# Tuning a helical minibinder against a DUF1064 protein

The target is a DUF1064 domain-containing protein from Pseudomonadota. Its binding site consists mostly of strands and loops, where hydrophobic side chains sit among charged residues and exposed backbone.

Target sequence: MTPYSWNKRVKGRARPRPVPGKMNQTEQAYADHLRLLMLAGEILSYEFEPLKLKLADKTFYTPDFMVVGKDGLIELHEVKGFWEDDARVKIKVAAKQHWMFTFVGVMRKGANWSLEAF

The starting minibinder, 86 residues long: NEKELLKEAEDHAKELLEKYVLDKSLTAEEKIKDVQKESQKKLIELLDKAKEQNSDPGVVDDINSDLDNKADENFDHIVYLIKKNQ

Predicted starting complex, target first:
């Protein structure tokens, strides 16, 4: 976990974008966490980026993980090392539009994970 | 094709409506949770079919948008009727 202000140099507008279909290190760590939860029977399954949601004309959102809980209901998890305001707005919009799903924001906190439902 | 997928979505929604709206053995909350679960499963199934049936990502995106919108509309309608008839 890194505080935003001191060890990450945000140089403004241009940042490397994740390659679609490939996990970054934080997403991989969360996938490992989800795998352990599945093996323990706490979730039924998980899948990386299995669906792409349209938010507006030519604007799409692909949640990082689809997680099927023990009750059979689907949660859509978005993993961030740091939650920026625009990312938070995007998931709130998605949750309002696609209210059939539960959207969950995930941030790493040390050795654990912090989850926020939207 | 998209027309068949949309028909499958509508037929499934009709089945859910007939199964749950007037059922007296479940609470409204239980009905909504069951409808949500079945609706989510059907939508994922249809999105997978659209991807399997089409090679053009742009076409898949358009079909998926239509299926997604249809699922949300149908779910909203069924939930409304369940609450109205509780």
């Amino acid at each position: 976990m890194t505080p935003y202000s001191w060890n990450k140099r945000v140089k403004g507008r241009a940042r490397p974008r994740p390659v679609p279909g490939k996990m970054n290190q934080t997403e991989q760590a969360y996938a490992d966490h989800l795998r352990l939860l599945m093996l323990a029977g706490e979730i039924l399954s998980y899948e990386f980026e299995p669906l792409k949601l349209k938010l507006a004309d030519k604007t799409f959102y692909t949640p990082d993980f689809m997680v099927v809980g023990k009750d059979g209901l689907i949660e859509l998890h978005e993993v961030k090392g740091f939650w920026e305001d625009d990312a938070r707005v995007k998931i709130k919009v998605a949750a309002k539009q696609h209210w059939m799903f539960t959207f969950v924001g995930v941030m790493r906190k040390g050795a654990n994970w912090s989850l926020e439902a939207f | 094709n998209e027309k068949e997928l949309l028909k499958e979505a509508e037929d499934h929604a009709k089945e859910l409506l007939e199964k749950y709206v007037l059922d007296k053995s479940l609470t409204a909350e239980e009905k909504i949770k069951d409808v949500q679960k079945e609706s989510q499963k059907k939508l994922i199934e249809l999105l997978d079919k659209a991807k399997e049936q089409n090679s053009d990502p742009g076409v898949v995106d358009d079909i998926n948008s239509d299926l997604d919108n249809k699922a949300d509309e149908n779910f909203d309608h069924i939930v409304y009727l369940i609450k109205k008839n509780q």

The binder faced this site with helices 2 and 3. Each variant was made from the best design so far, called the template, and compared with it. All structures and outcomes here reflect how a prediction model saw the interface, and none was measured in a lab.

## 1. S39Y

S39Y, in helix 2, came out about level with the template in the prediction. Serine only grazed target M100, and the larger tyrosine did no more. A few contacts appeared elsewhere, including a salt bridge from binder D48 to target R9, but they brought no clear advantage, and serine stayed.

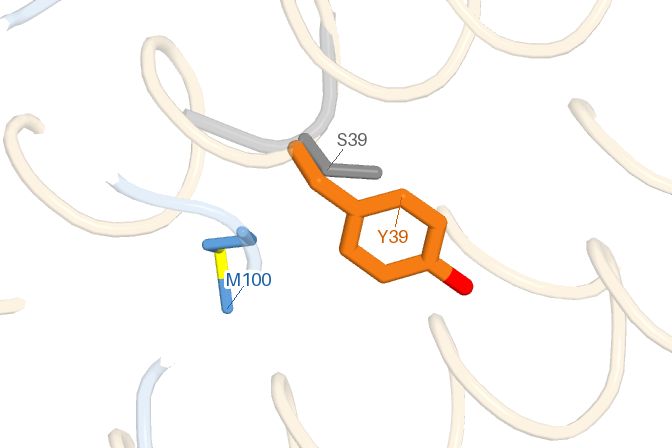
S39Y near target M100, with the old binder overlaid on the new pose, the old side chain in gray, the new one in orange and the target residue in blue. The close-ups each come from a single predicted structure, whose polar contacts are dashed; only those that persist from model to model count as bonds in the text.

## 2. K83F

K83F, in helix 3, was inferior by the score. The lysine had no consistent contact with the target, yet with phenylalanine there the binder could not be placed reliably. The contacts do not explain this loss.

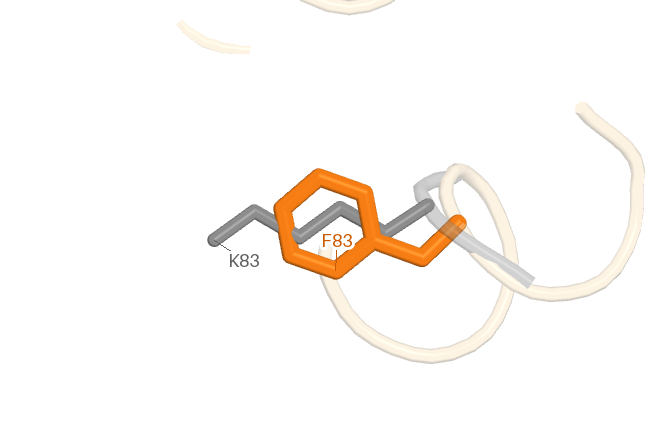
K83F overlaid on the template's pose, with no target residue near enough to draw.

## 3. Q36G

Q36G was predicted to diminish binding sharply. This helix 2 glutamine had rested against target L73 and hydrogen-bonded to the backbone of M100, whereas the variant had no dependable pose. Glycine lacks a side chain for either job and tends to destabilize helices, and both effects may have contributed.

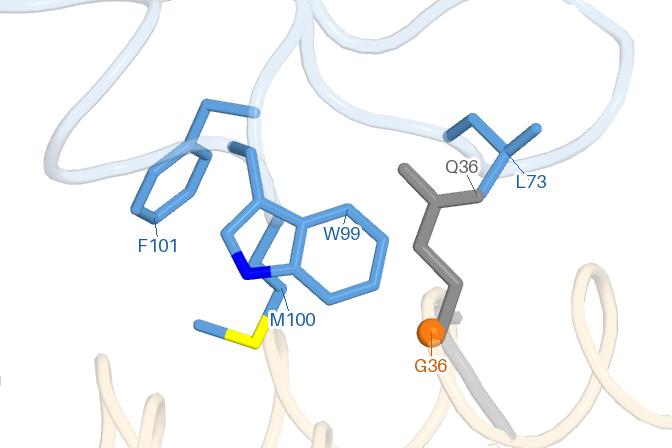
Q36G on the template's pose, beside target L73, W99, M100 and F101.

## 4. K37Y

With K37Y, the design fell far behind in the prediction. The helix 2 lysine had hydrogen-bonded to the backbone of target D71 and touched G72. Tyrosine left the docking uncertain, perhaps because a stiff, neutral ring is a poor replacement for a flexible, positively charged chain beside that loop.

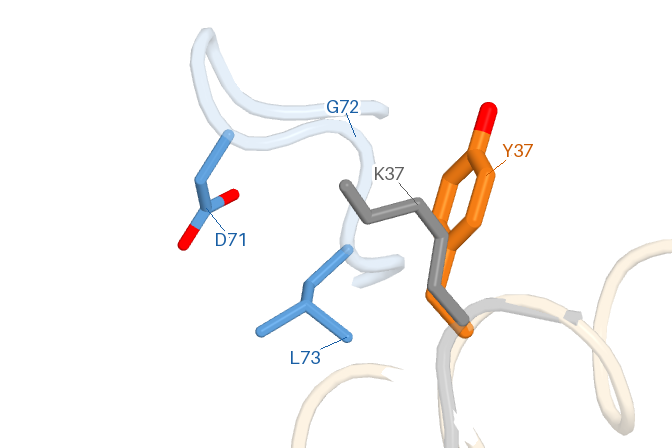
K37Y on the template's pose, with target D71, G72 and L73.

## 5. K33N

K33N, also in helix 2, came out behind in the prediction. Lysine had leaned on target L73, and the variant's placement was unreliable. Asparagine is probably too short and polar to supply the hydrocarbon surface that lysine's long chain offers a leucine.

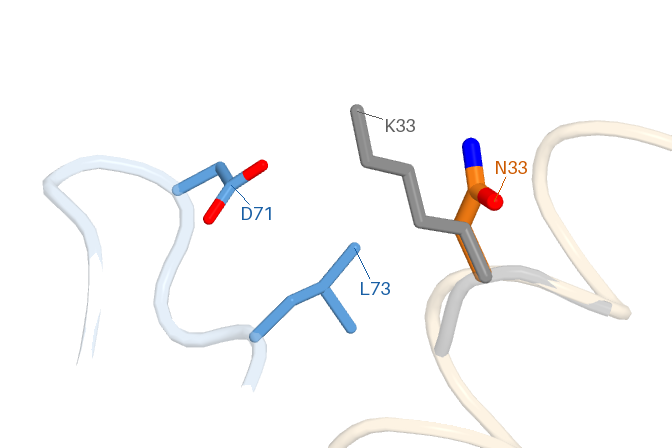
K33N shown with target D71 and L73.

## 6. Q36W

Q36W was far inferior by the score, so the starting design remained the template. No trustworthy pose emerged to show what became of glutamine's contacts with target L73 and M100. A rigid indole may be unable to fit there while also reaching the backbone with a hydrogen bond.

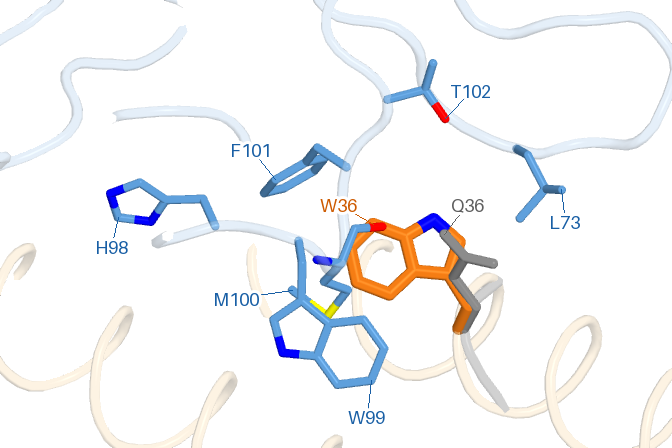
Q36W on the template's pose, among target L73 and H98 through T102.

## 7. Q36R

Q36R was predicted to boost binding greatly and became the new template. Arginine kept glutamine's contact with target L73 and its hydrogen bond to the M100 backbone. It also lay against M100 and bonded to the backbone of W99.

Given the results for glycine and tryptophan, this position seemed to reward flexible reach combined with hydrogen-bond donors. Arginine's guanidinium group can serve neighboring backbone carbonyls at once.

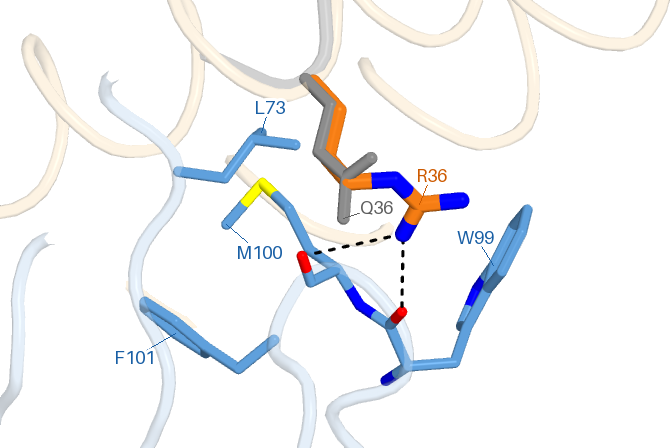
Q36R with target L73, W99, M100 and F101.

## 8. R36L+S39N+D72K

R36L+S39N+D72K finished far behind the new template in the prediction. Leucine still touched target L73 and M100 but could not make arginine's backbone hydrogen bonds. Binder N39, like serine, only skimmed M100. In helix 3, D72 had made just glancing contacts in this template, while K72 bonded to the backbone of target Q97 and met W99.

The missing arginine bonds are a plausible cause, although the three substitutions were not separated and other contacts changed too.

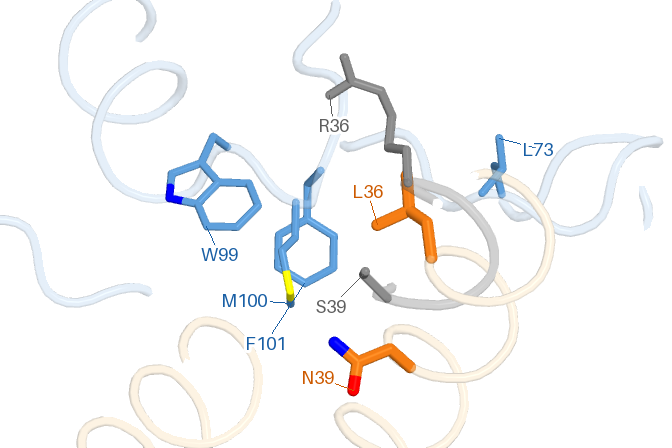
R36L and S39N beside target L73, W99, M100 and F101.

## 9. Q40N+D61F+D72Q

Q40N+D61F+D72Q came out ahead in the prediction, and all three substitutions were carried forward. In helix 2, the shorter N40 preserved hydrogen bonds to the backbone of target I74 and M100, while its packing moved from I74, M100 and F101 to L73. In helix 3, F61 traded aspartate's salt bridge with target K52 for broader contact with P50, K52 and T62. Binder Q72 settled against target H98, which aspartate had only brushed.

The pose also shifted. Binder R36 gained hydrogen bonds to target T102 and the F101 backbone, binder K33 and R36 left target L73, and binder K37 lost its bond to target D71. No single substitution can take the credit for so wide a rearrangement.

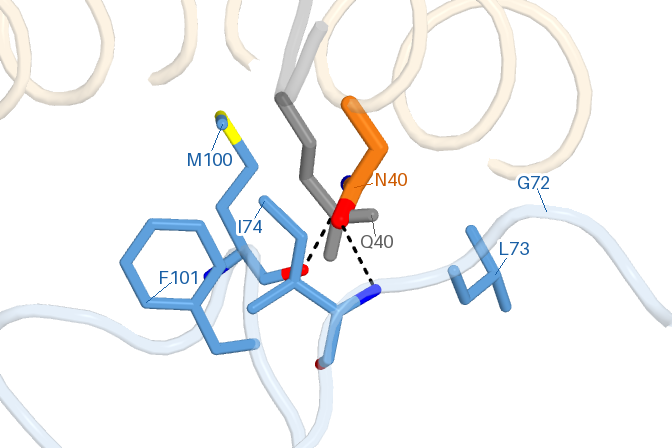
Q40N with target G72, L73, I74, M100 and F101.

## 10. I44W+N64F+Q72N

A large drop in predicted binding followed I44W+N64F+Q72N. In the template, I44 of helix 2 sat against target V68 and I74. On helix 3, N64 bonded to the backbone of target P50, and Q72 touched target H98. The variant could not be docked with confidence. Tryptophan may have crowded its patch, phenylalanine cannot form the side-chain hydrogen bond, and asparagine has less reach than glutamine, but their separate effects are unknown.

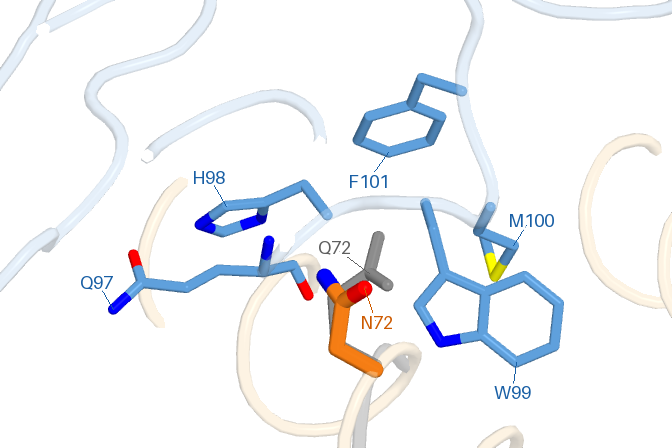
Q72N on the template's pose, next to target Q97 through F101.

## 11. Q72M

Q72M left predicted binding essentially unchanged, and the template kept glutamine. Methionine maintained contact with target H98 and added M100, while binder R36 lost its bonds to the backbone of target W99 and F101. The extra nonpolar contact may have roughly offset the losses elsewhere.

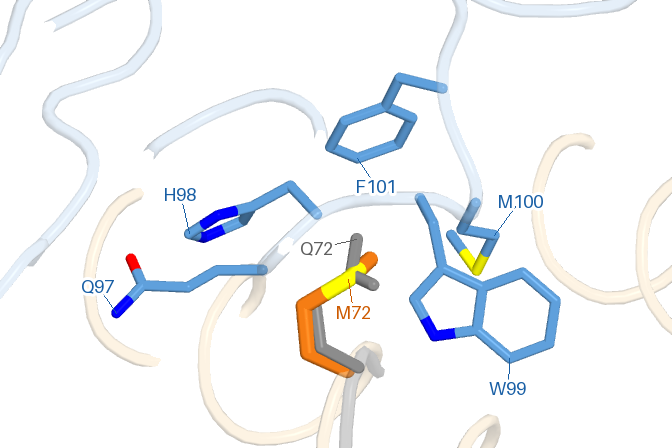
Q72M with target Q97, H98, W99, M100 and F101.

## 12. K37Y+L43Y+L47K

By the score, K37Y+L43Y+L47K was far inferior. All three helix 2 residues had touched the target: K37 at L73, L43 at I74, M100 and F101, and L47 at M66. The variant had no reliable pose. Adding bulk and charge to a hydrophobic patch could account for that, but K37Y alone had already fared very poorly on an earlier template, so the blame cannot be divided.

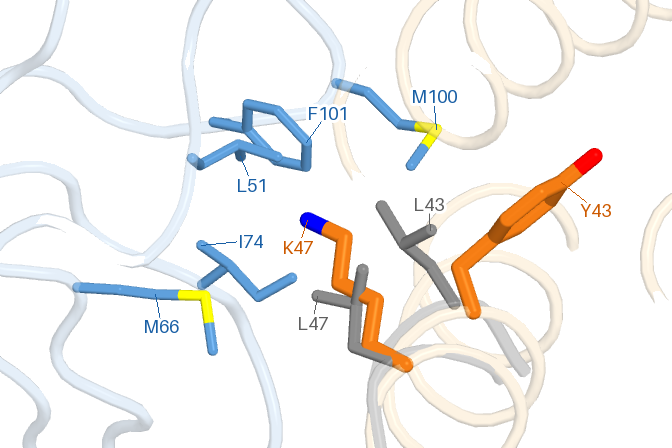
L43Y and L47K on the template's pose, with target L51, M66, I74, M100 and F101.

## 13. L47E

L47E alone was predicted to diminish binding severely. Leucine had provided a nonpolar partner for target M66, and with glutamate the binder's position became uncertain. A likely reason is the cost of stripping water from a charged group at a hydrophobic surface, which would also fit the previous variant containing L47K.

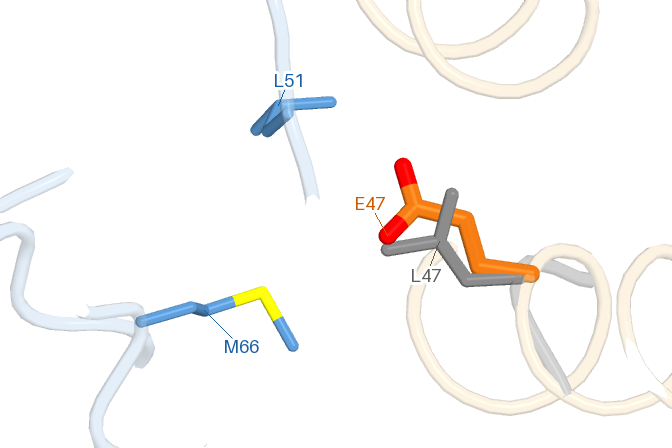
L47E on the template's pose, near target L51 and M66.

## 14. K37E

K37E landed far behind in the prediction. Glutamate touched target L73 just as lysine had, and the loss of contact between binder S65 and target K52 hardly explains so large an effect. Reversing the charge near target D71 may have been unfavorable. Together with K37Y, this suggested that lysine's positive charge mattered.

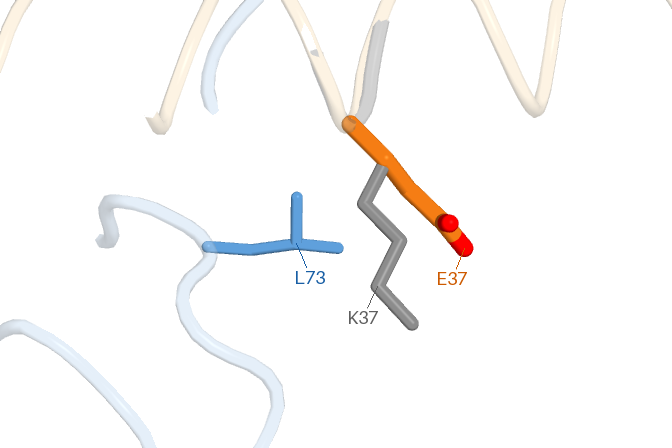
K37E beside target L73, with the old binder overlaid on the new pose.

## 15. D62N+Q72D+D76E

The helix 3 combination D62N+Q72D+D76E was much inferior by the score. Neutral N62 lost aspartate's salt bridge to target K52 and found no lasting replacement. Binder D72 only grazed target Q97 through M100, where glutamine had rested on H98. Binder E76 kept the hydrogen bond to target W99 and added packing there.

The pose shifted, and binder D68 lost its hydrogen bond to target H98. The missing salt bridge and the shorter, charged residue at 72 are both suspects, though neither was tested alone.

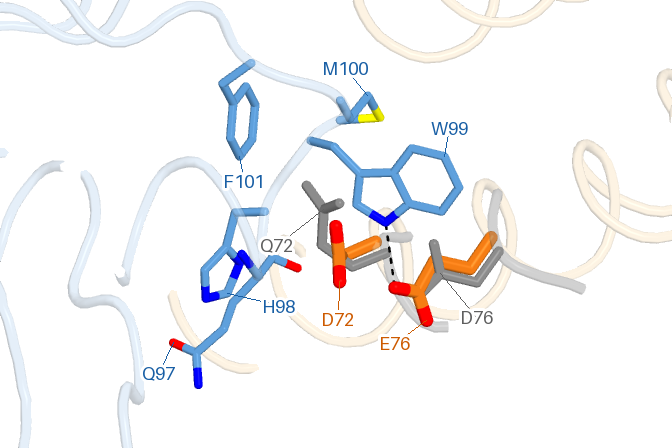
Q72D and D76E with target Q97 through F101.

## 16. K51R

K51R, in helix 2, was predicted to diminish binding. Both lysine and arginine formed a salt bridge with target E47. Elsewhere, binder R36 lost its bond to the backbone of target W99, and binder S65 lost contact with target K52. The bulkier arginine may have subtly altered how the helices sat, but its own contact offers no explanation.

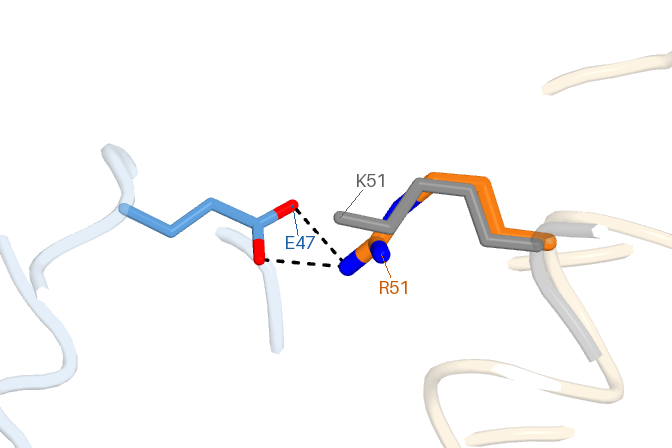
K51R shown with target E47.

## 17. D68A

D68A, in helix 3, was superior by the score and was kept. Aspartate had hydrogen-bonded to target H98 and touched F101, whereas alanine nestled against L51. The neighboring binder residue, N69, gained hydrogen bonds to the backbone of target K52 and K54, along with contact at L53. A small, helix-favoring, nonpolar residue probably let this part of the helix sit more snugly, outweighing the lost hydrogen bond.

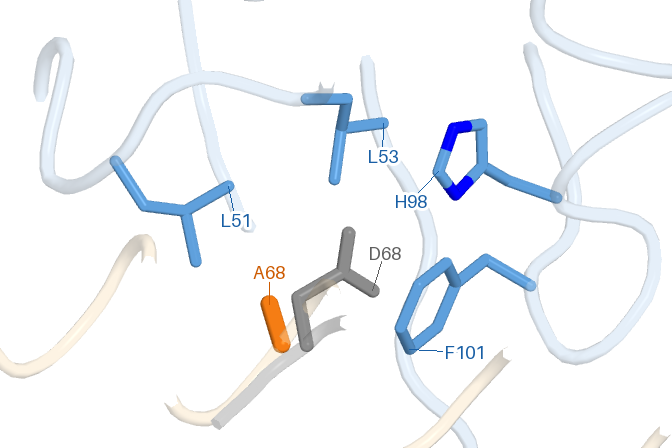
D68A with target L51, L53, H98 and F101.

## The best design

Variant 17 was the overall best. It carried Q36R+Q40N+D61F+D68A+D72Q and came out far ahead of the start in the prediction, with a confidently modelled interface.

Final sequence: NEKELLKEAEDHAKELLEKYVLDKSLTAEEKIKDVRKESNKKLIELLDKAKEQNSDPGVVFDINSDLANKAQENFDHIVYLIKKNQ

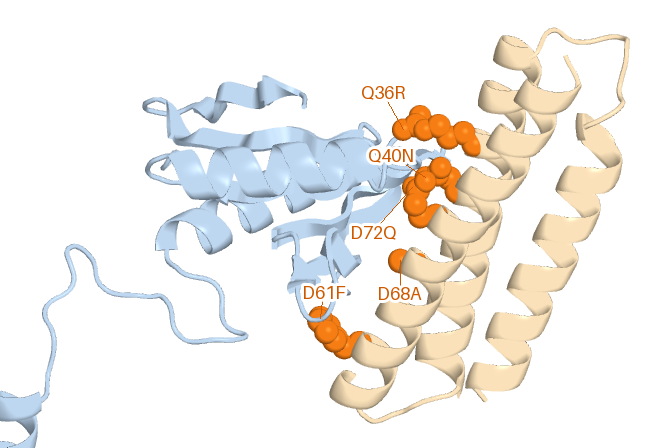
The whole final complex, with the target in pale blue, the binder in pale orange and side chains that differ from the start as orange spheres.

## What this target wants from a binder

On helix 2, the predictions favor side chains that hydrogen-bond to exposed target backbone. The clearest case is arginine at binder position 36, which reached target W99 through T102. An amide at 40 linked the backbone of target I74 and M100. Alongside these, aliphatic residues at binder positions 43, 44 and 47 covered the target's hydrophobic patch of M66, V68, I74, M100 and F101. Lysine was preferred over the alternatives tried at 33, 37 and 51.

On helix 3, the predictions favor alanine over aspartate at 68, facing target L51, with binder N64, S65 and N69 bonding to nearby target backbone. Phenylalanine at 61 and glutamine at 72 belonged to a favorable combination, and methionine did about as well at 72. Binder F75, D76 and V79 gathered around target W99, though none was tested alone.

The predictions argue against glycine or tryptophan at binder position 36, tyrosine or glutamate at 37, and a charge at 47. Aromatic residues at 43, 44 and 64 also deserve caution, although they were tried only in combinations. Even a substitution that preserves its own contact, such as K51R, can lower predicted binding.